# Side-chain swaps in a minibinder against a YHS domain-containing protein

Target, a YHS domain-containing protein from Alphaproteobacteria (possibly one domain of it): MLTRRATIGLLAAAPVATFFGTHAARAAEPLTFQTNGIAINGIDPVGYFTDAAPVPGSANFAYDHNGATWHFANENNKMAFMGDPEKYGAKFGGYCAYAASLGYLAPTQPEAWTVYENRLYLNANLRARKLWLQDVPGNIAKGEANWPGILG

Starting minibinder, 85 residues: GLTPEEEEALEEEMVDRAPEFHKTVQRIIAENPGASDAELKAKLKAAGREFEAQARARFALSPYLMDFLSLFLRFFNRRVDREYQ

Folding the sequences together gives this model.
């Protein structure tokens, strides 16, 4: 009884991340952070790697992946993503990596990005990014333990 | 509406409020060791409604922060419902 009562909490969530092969089909929240079906505010995820900046995507270069439509600045970036969506896709579905480390979901903003060890991480804003940067390996490990269970 | 500076300050505030609400939840659980599951569920739901009311009053002019709040509260309410039947 007491241990069950102690498990509810955003920062004390159990480290057991239960991977369901079809978790996205049963999750209360989408696998990919999206607004009106468009992933990560319509920013080209490949552009973070090639341009080191948030590059707006276009509906003219679009690809459906993990329950959302991803936009790209050009055909080459779309093709790169299709060839390696794990590399170019934002970690934690494009939700805030800092919130994920704390055991909850938050949206993200294009300017709050980091490429670390060849993977893209997004944050709710620059303050969340500043906090997340204080312990990148630790916060990634916590986020990975919470993901994808925090989807519900 | 909000100036960019005003919205940025509110966005930073929300990043701080989420962990603080988590501490409030933990405190409610710790302070009520003899409560039934139904009683604790009611207290946690009431704390969630108070947090929502304060946040809505604070963030109403930012569609981004209202989406943030909505996502946060859906997660919180699902966890409470799952843990306390």
């Amino acid at each position: 009884m007491l241990t069950r009562r102690a498990t509810i909490g955003l920062l004390a969530a159990a480290p057991v991340a239960t991977f369901f092969g079809t978790h996205a089909a049963r999750a209360a929240e989408p696998l990919t952070f999206q607004t009106n079906g468009i992933a990560i505010n319509g920013i080209d995820p490949v552009g973070y790697f090639t341009d080191a900046a948030p590059v707006p995507g276009s509906a003219n270069f679009a690809y459906d992946h993990n329950g959302a439509t991803w936009h790209f600045a050009n055909e080459n970036n779309k093709m790169a993503f299709m060839g390696d969506p794990e590399k170019y896709g934002a970690k934690f579905g494009g939700y805030c990596a800092y919130a994920a480390s704390l055991g909850y979901l938050a949206p993200t903003q294009p300017e709050a990005w980091t490429v670390y060890e060849n993977r893209l991480y997004l944050n709710a804003n620059l303050r969340a990014r500043k906090l997340w940067l204080q312990d990148v390996p630790g916060n990634i490990a916590k986020g990975e333990a919470n993901w994808p269970g925090i989807l519900g | 509406g909000l100036t960019p500076e005003e919205e940025e300050a509110l966005e930073e505030e929300m990043v701080d409020r989420a962990p603080e609400f988590h501490k409030t939840v933990q405190r409610i659980i710790a302070e009520n060791p003899g409560a039934s599951d139904a009683e604790l569920k009611a207290k946690l739901k009431a704390a969630g409604r108070e947090f929502e009311a304060q946040a809505r009053a604070r963030f109403a002019l930012s569609p981004y922060l209202m989406d943030f709040l909505s996502l946060f509260l859906r997660f919180f309410n699902r966890r409470v419902d799952r843990e306390y039947q």

The site centred on a target loop running from G103 to Q109, flanked by E29 and R127. Binder helix 3 laid Y64, F68, L71, F72 and F75 along this loop, while its R74 and R78 formed salt bridges with target E29. Helix 1 added hydrogen bonds from E11 and a salt bridge from D16 to target R127. All structures and outcomes below came from computational prediction and assessment of the interface, and none was measured.

## The central loop and its flanks

Swapping P to A at position 19, in helix 1, ranked worse than the start. The proline had grazed target L102 and Y104, whereas alanine grazed Y98 in a shifted pose. Binder H22 gained contacts with target L102 and Y104, but binder A18 and F68 left Y104, and Y64 lost its hydrogen bond to the target's P107 backbone. The cost may have come from this rearrangement, and the start remained the current lead.

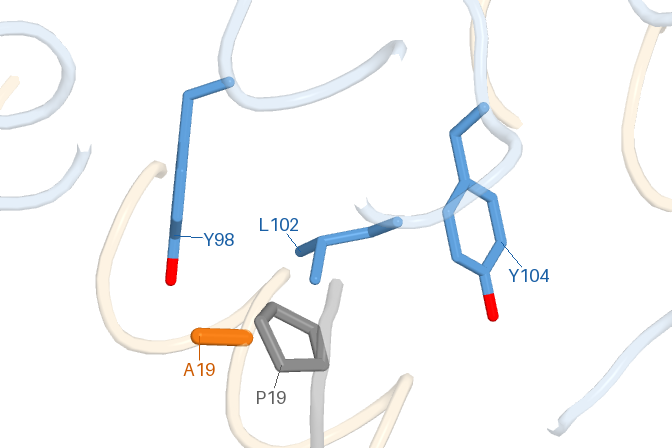
P to A at position 19 near target Y98, L102 and Y104, with the old side chain gray, the new one orange and target residues blue. In every panel, a dashed line is a polar contact in that particular model; the text counts only contacts that most of the models share.

With Y to N at position 64 and R to M at position 78, predicted binding was far weaker. Y64 had hydrogen-bonded to the target backbone at P107 and A124, and R78 had paired with target E29. The variant could not be placed reliably. Asparagine's shorter reach and methionine's lack of charge were both plausible causes.

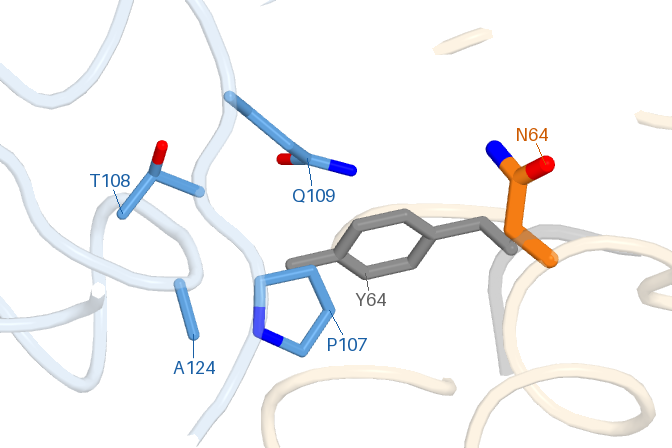
Y to N at position 64, overlaid on the lead's pose, with target P107, T108, Q109 and A124.

Combining F to V at position 68 with E to D at position 83 came out far behind in the prediction, and the pose was uncertain. F68 had covered target Y104, A106 and P107, while E83 had only brushed target T7. Losing the broad ring seemed the likelier cause, although the swaps were not separated.

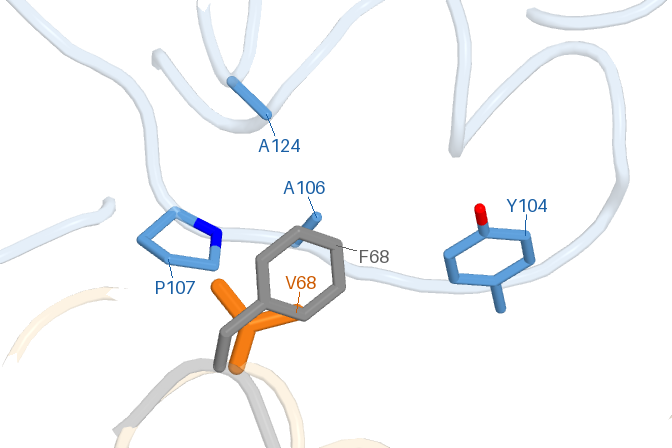
F to V at position 68, overlaid on the lead's pose, with target Y104, A106, P107 and A124.

The pair D to E at position 16 and F to W at position 75 ranked far worse. Glutamate preserved the salt bridge to target R127. F75 had rested against target L10, G103, Y104 and I150; the larger indole traded L10 for L105 and hydrogen-bonded to the I150 backbone. New polar contacts appeared elsewhere, but binder Y64 lost its bond to target P107, a possible sign of poorer fit.

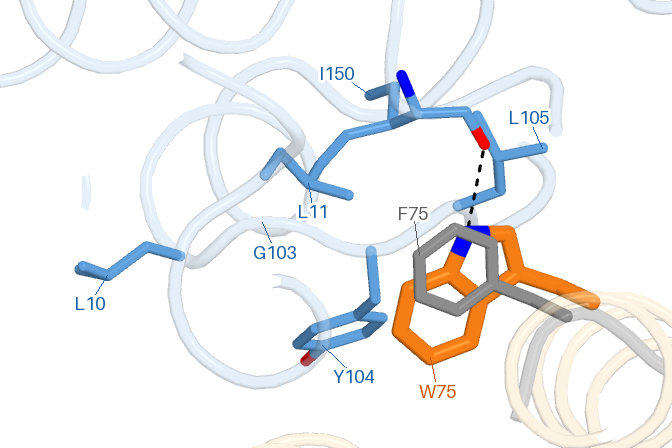
F to W at position 75, with target L10, G103, Y104, L105 and I150.

Swapping K to Q at position 45 and S to A at position 70 left the ranking about level, and neither was kept. These positions, in helices 2 and 3, made no consistent target contact before or after.

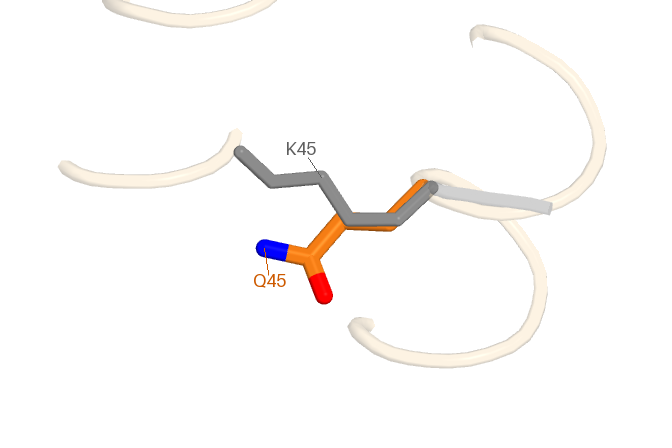
K to Q at position 45, with no target residue near enough to draw.

A variant carrying E to W at position 11 and V to I at position 80 was strongly disfavored by the calculation and had no dependable pose. E11 had hydrogen-bonded to target Q109 and made a backbone hydrogen bond with N125, whereas V80 had no regular partner. A bulky indole probably suited that polar patch poorly.

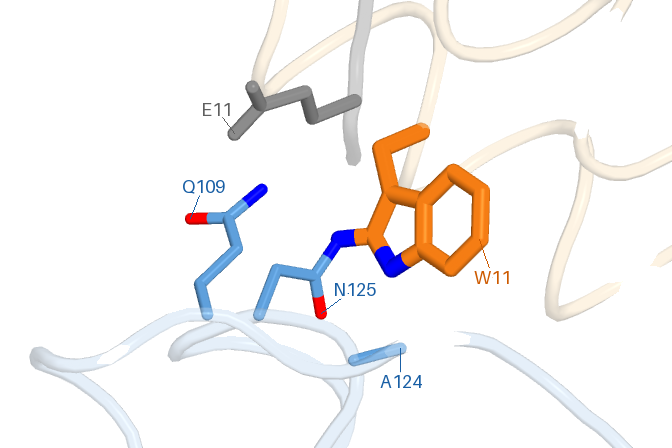
E to W at position 11, with target Q109, A124 and N125.

Changing S to E at position 36 and F to Y at position 75 made predicted binding much weaker. Position 36, in a binder loop, stayed clear of the target. Tyrosine added a hydrogen bond to the target's G103 backbone, but the pose moved and binder Y64 lost its bond to target P107. Accommodating the hydroxyl may have displaced the helix.

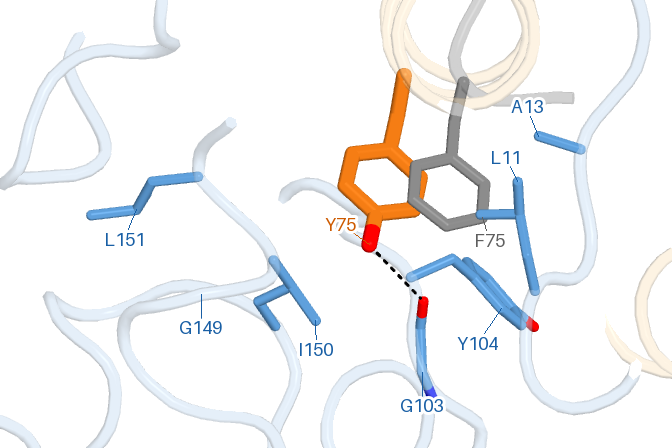
F to Y at position 75, with target L11, G103, Y104 and I150.

On its own, F to L at position 75 ranked far worse, and no trustworthy pose emerged. Leucine is hydrophobic too, but its branched shape apparently could not stand in for the flat ring against target G103, Y104 and I150.

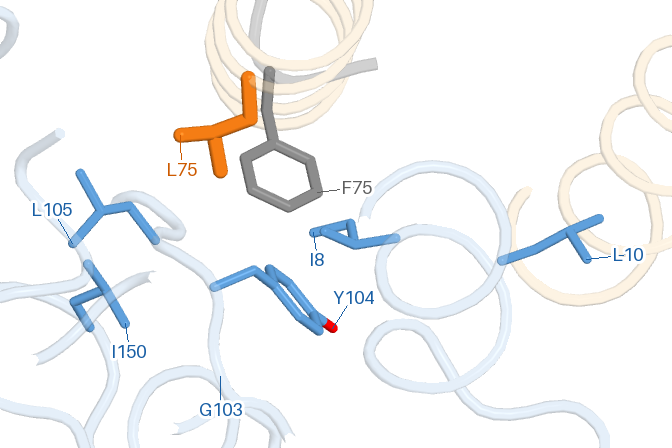
F to L at position 75, with target L10, G103, Y104 and I150.

## Around target Y104 and the N-terminal segment

Swapping A to V at position 18 came out ahead in the prediction and gave the new current lead. Both residues touched target Y104 from helix 1, and binder E11 now also lay against target N125. Valine's extra methyl groups may have filled the space beside the tyrosine ring more fully.

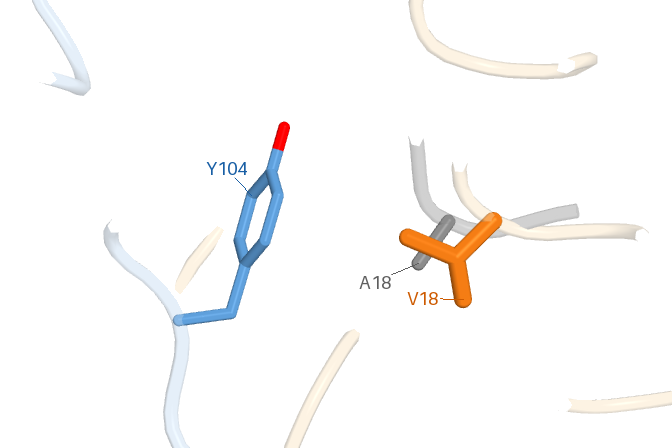
A to V at position 18, beside target Y104.

Adding H to L at position 22 and L to M at position 73 strengthened predicted binding, and both were carried forward. In the lead, H22 had only skimmed target L10; leucine settled against L11 and Y104, and binder V15 reached target Y98. Position 73 had no lasting contact either way, so nonpolar packing at 22 was the likelier, though unisolated, explanation.

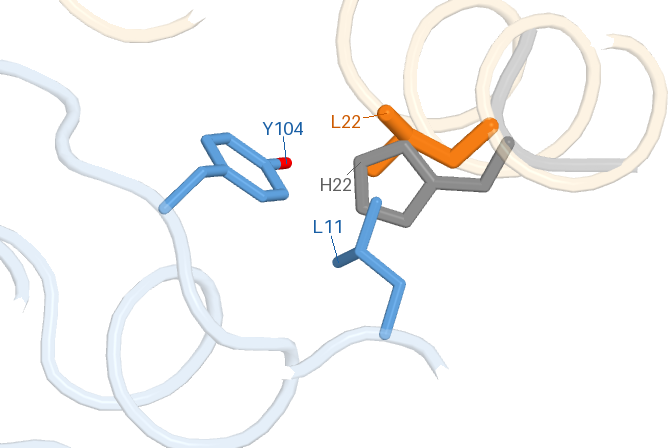
H to L at position 22, with the old binder overlaid on the new pose beside target L11 and Y104.

The combination of L to W at position 22 and R to F at position 78 ranked far worse and gave no reliable pose. Tryptophan may have been too large for leucine's place by target L11 and Y104, and phenylalanine could not reproduce the salt bridge to target E29.

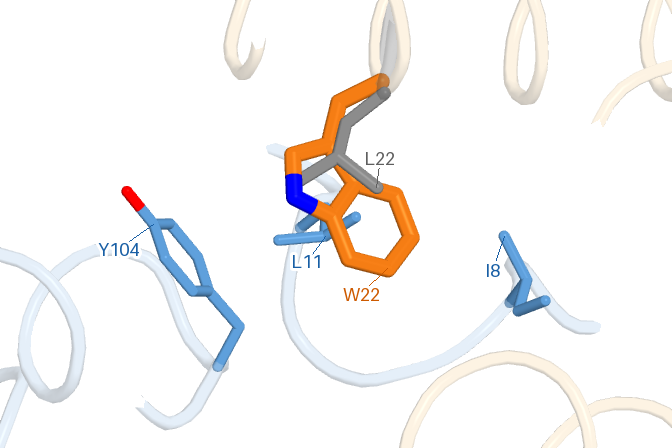
L to W at position 22, overlaid on the lead's pose, with target I8, L11 and Y104.

With L to S at position 22 and F to M at position 68, the variant fell far behind in the prediction. Serine kept target L11 but lost Y104, and methionine kept target P107 but lost Y104 and A106. Binder F75 also parted from target I150, suggesting a general thinning of hydrophobic contact.

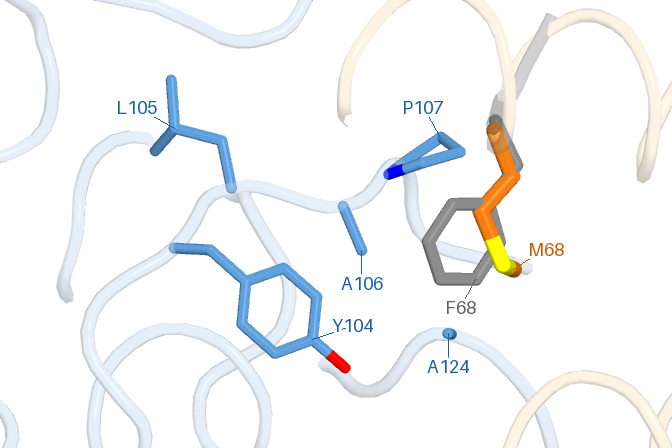
F to M at position 68, with target Y104, A106, P107 and A124.

Swapping A to L at position 35 left predicted binding essentially unchanged and was not retained. Alanine in this binder loop had no regular partner, and leucine only just reached target R4, a charged residue with little to offer it.

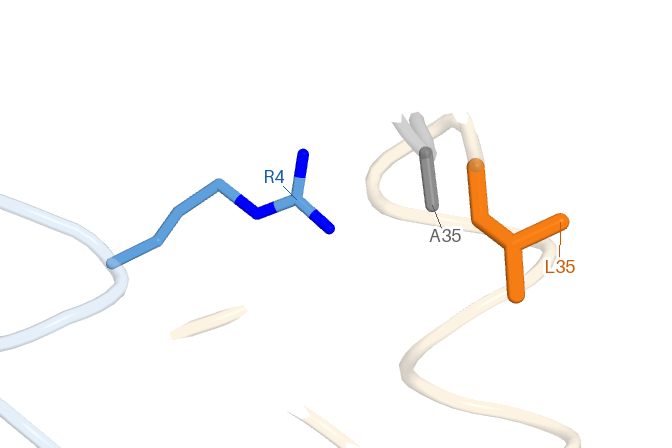
A to L at position 35, near target R4.

## From target Y98 to L105, and the charged edges

Changing L back to H at position 22, together with F to S at position 75, was favored by the calculation and became the current lead. In a shifted pose, histidine exchanged target L11 for L102 and hydrogen-bonded to Y104. Serine gave up the phenylalanine's contact with target I150, stayed against Y104 and hydrogen-bonded to the L105 backbone. Binder V18 and F68 left target Y104 while F76 moved onto it, and F68 and L71 gained target A124 and P107, respectively. A small hydroxyl side chain may have allowed a seating unavailable to the larger residues tried at 75, but serine was not tested alone.

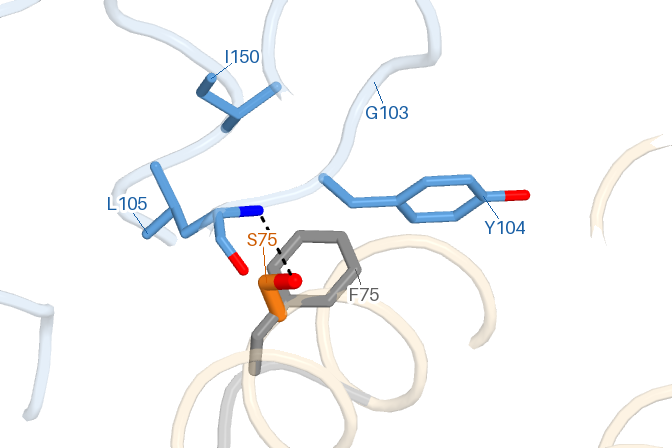
F to S at position 75, with target G103, Y104, L105 and I150.

The swaps F to Y at position 72 and R to K at position 74 ranked worse. Both kept their target partners, Y104 and E29 respectively. However, binder H22 lost its packing and hydrogen bond with Y104, which a new contact there from binder R79 apparently did not offset.

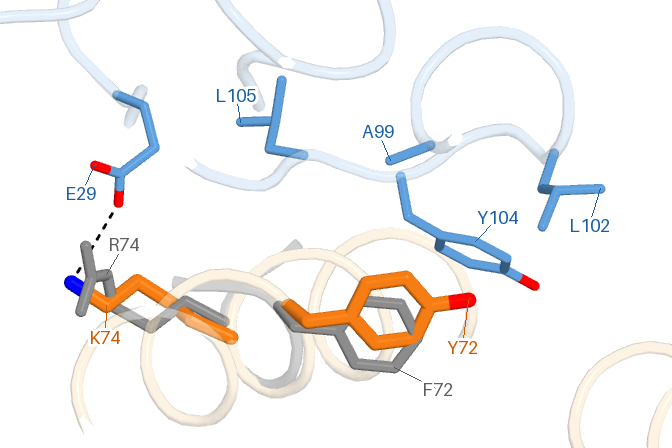
F to Y at position 72 and R to K at position 74, with target E29, L102, Y104 and L105.

For D to E at position 16 with H to M at position 22, predicted binding was far weaker. Glutamate held the salt bridge to target R127 but lost the accompanying packing. Methionine touched target Y104 without histidine's hydrogen bond or L102 contact, and binder R79 lost its bond to the L102 backbone. Either swap could have been responsible.

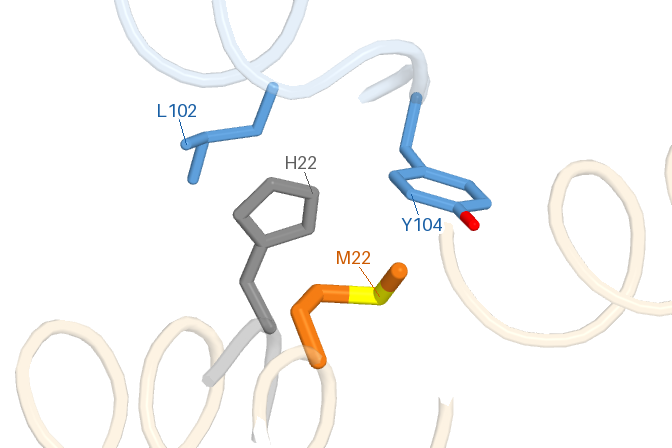
H to M at position 22, with target L102 and Y104.

Pairing R to N at position 74 with S to Y at position 75 was heavily disfavored by the calculation and left the pose unresolved. Neutral asparagine could not form the salt bridge to target E29, and tyrosine was probably too bulky for serine's place by the target's L105 backbone.

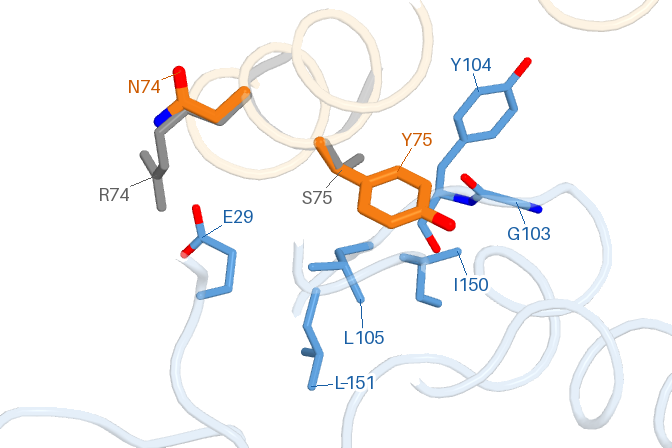
R to N at position 74 and S to Y at position 75, overlaid on the lead's pose, with target E29, Y104, L105 and I150.

Swapping P to F at position 19 ranked about the same as the current lead and was not kept. Both rings leaned on target Y98, so the larger one appeared to add little.

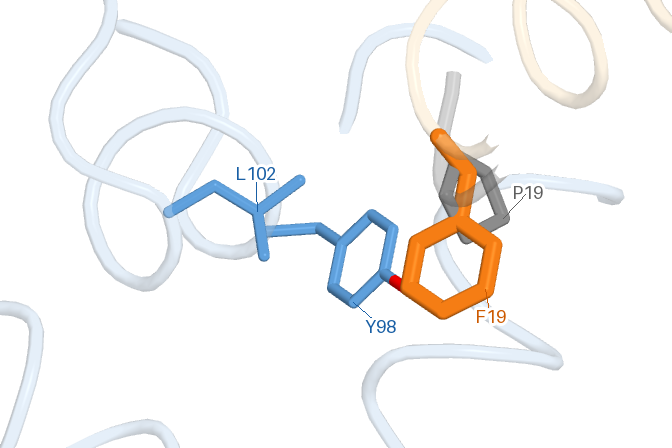
P to F at position 19, with target Y98 and L102.

## The whole interface

The best design overall: GLTPEEEEALEEEMVDRVPEFHKTVQRIIAENPGASDAELKAKLKAAGREFEAQARARFALSPYLMDFLSLFMRSFNRRVDREYQ

It differed from the start by A to V at position 18, L to M at position 73 and F to S at position 75. It ranked far better than the start, and its interface was predicted with confidence.

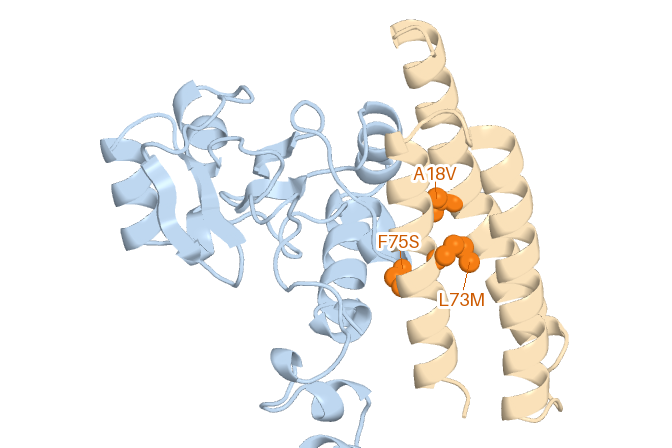
The final complex, with the target pale blue, the binder pale orange and side chains that differ from the start as orange spheres.

Against this target, the predictions favored a helix 3 that covered the central loop with aromatic residues at 64, 68, 72 and 76 and leucine at 71, with arginines at 74 and 78 facing target E29. On helix 1, they favored E11 by target Q109 and N125, V15 and D16 against target R127, and valine over alanine at 18. Either proline or phenylalanine served at 19.

Binder positions 22 and 75 were best read together. Leucine at 22 did well alongside phenylalanine at 75, but histidine with serine, hydrogen-bonding to target Y104 and the L105 backbone, ranked better still. The predictions argued against alanine at 19 and leucine at 75. With less certainty, because the swaps came in pairs, they also argued against tryptophan or tyrosine at 75, tryptophan at 11 or 22, glutamate at 16, and removing the rings at 64 and 68 or the charges at 74 and 78. Variants that changed only positions away from the interface made little predicted difference.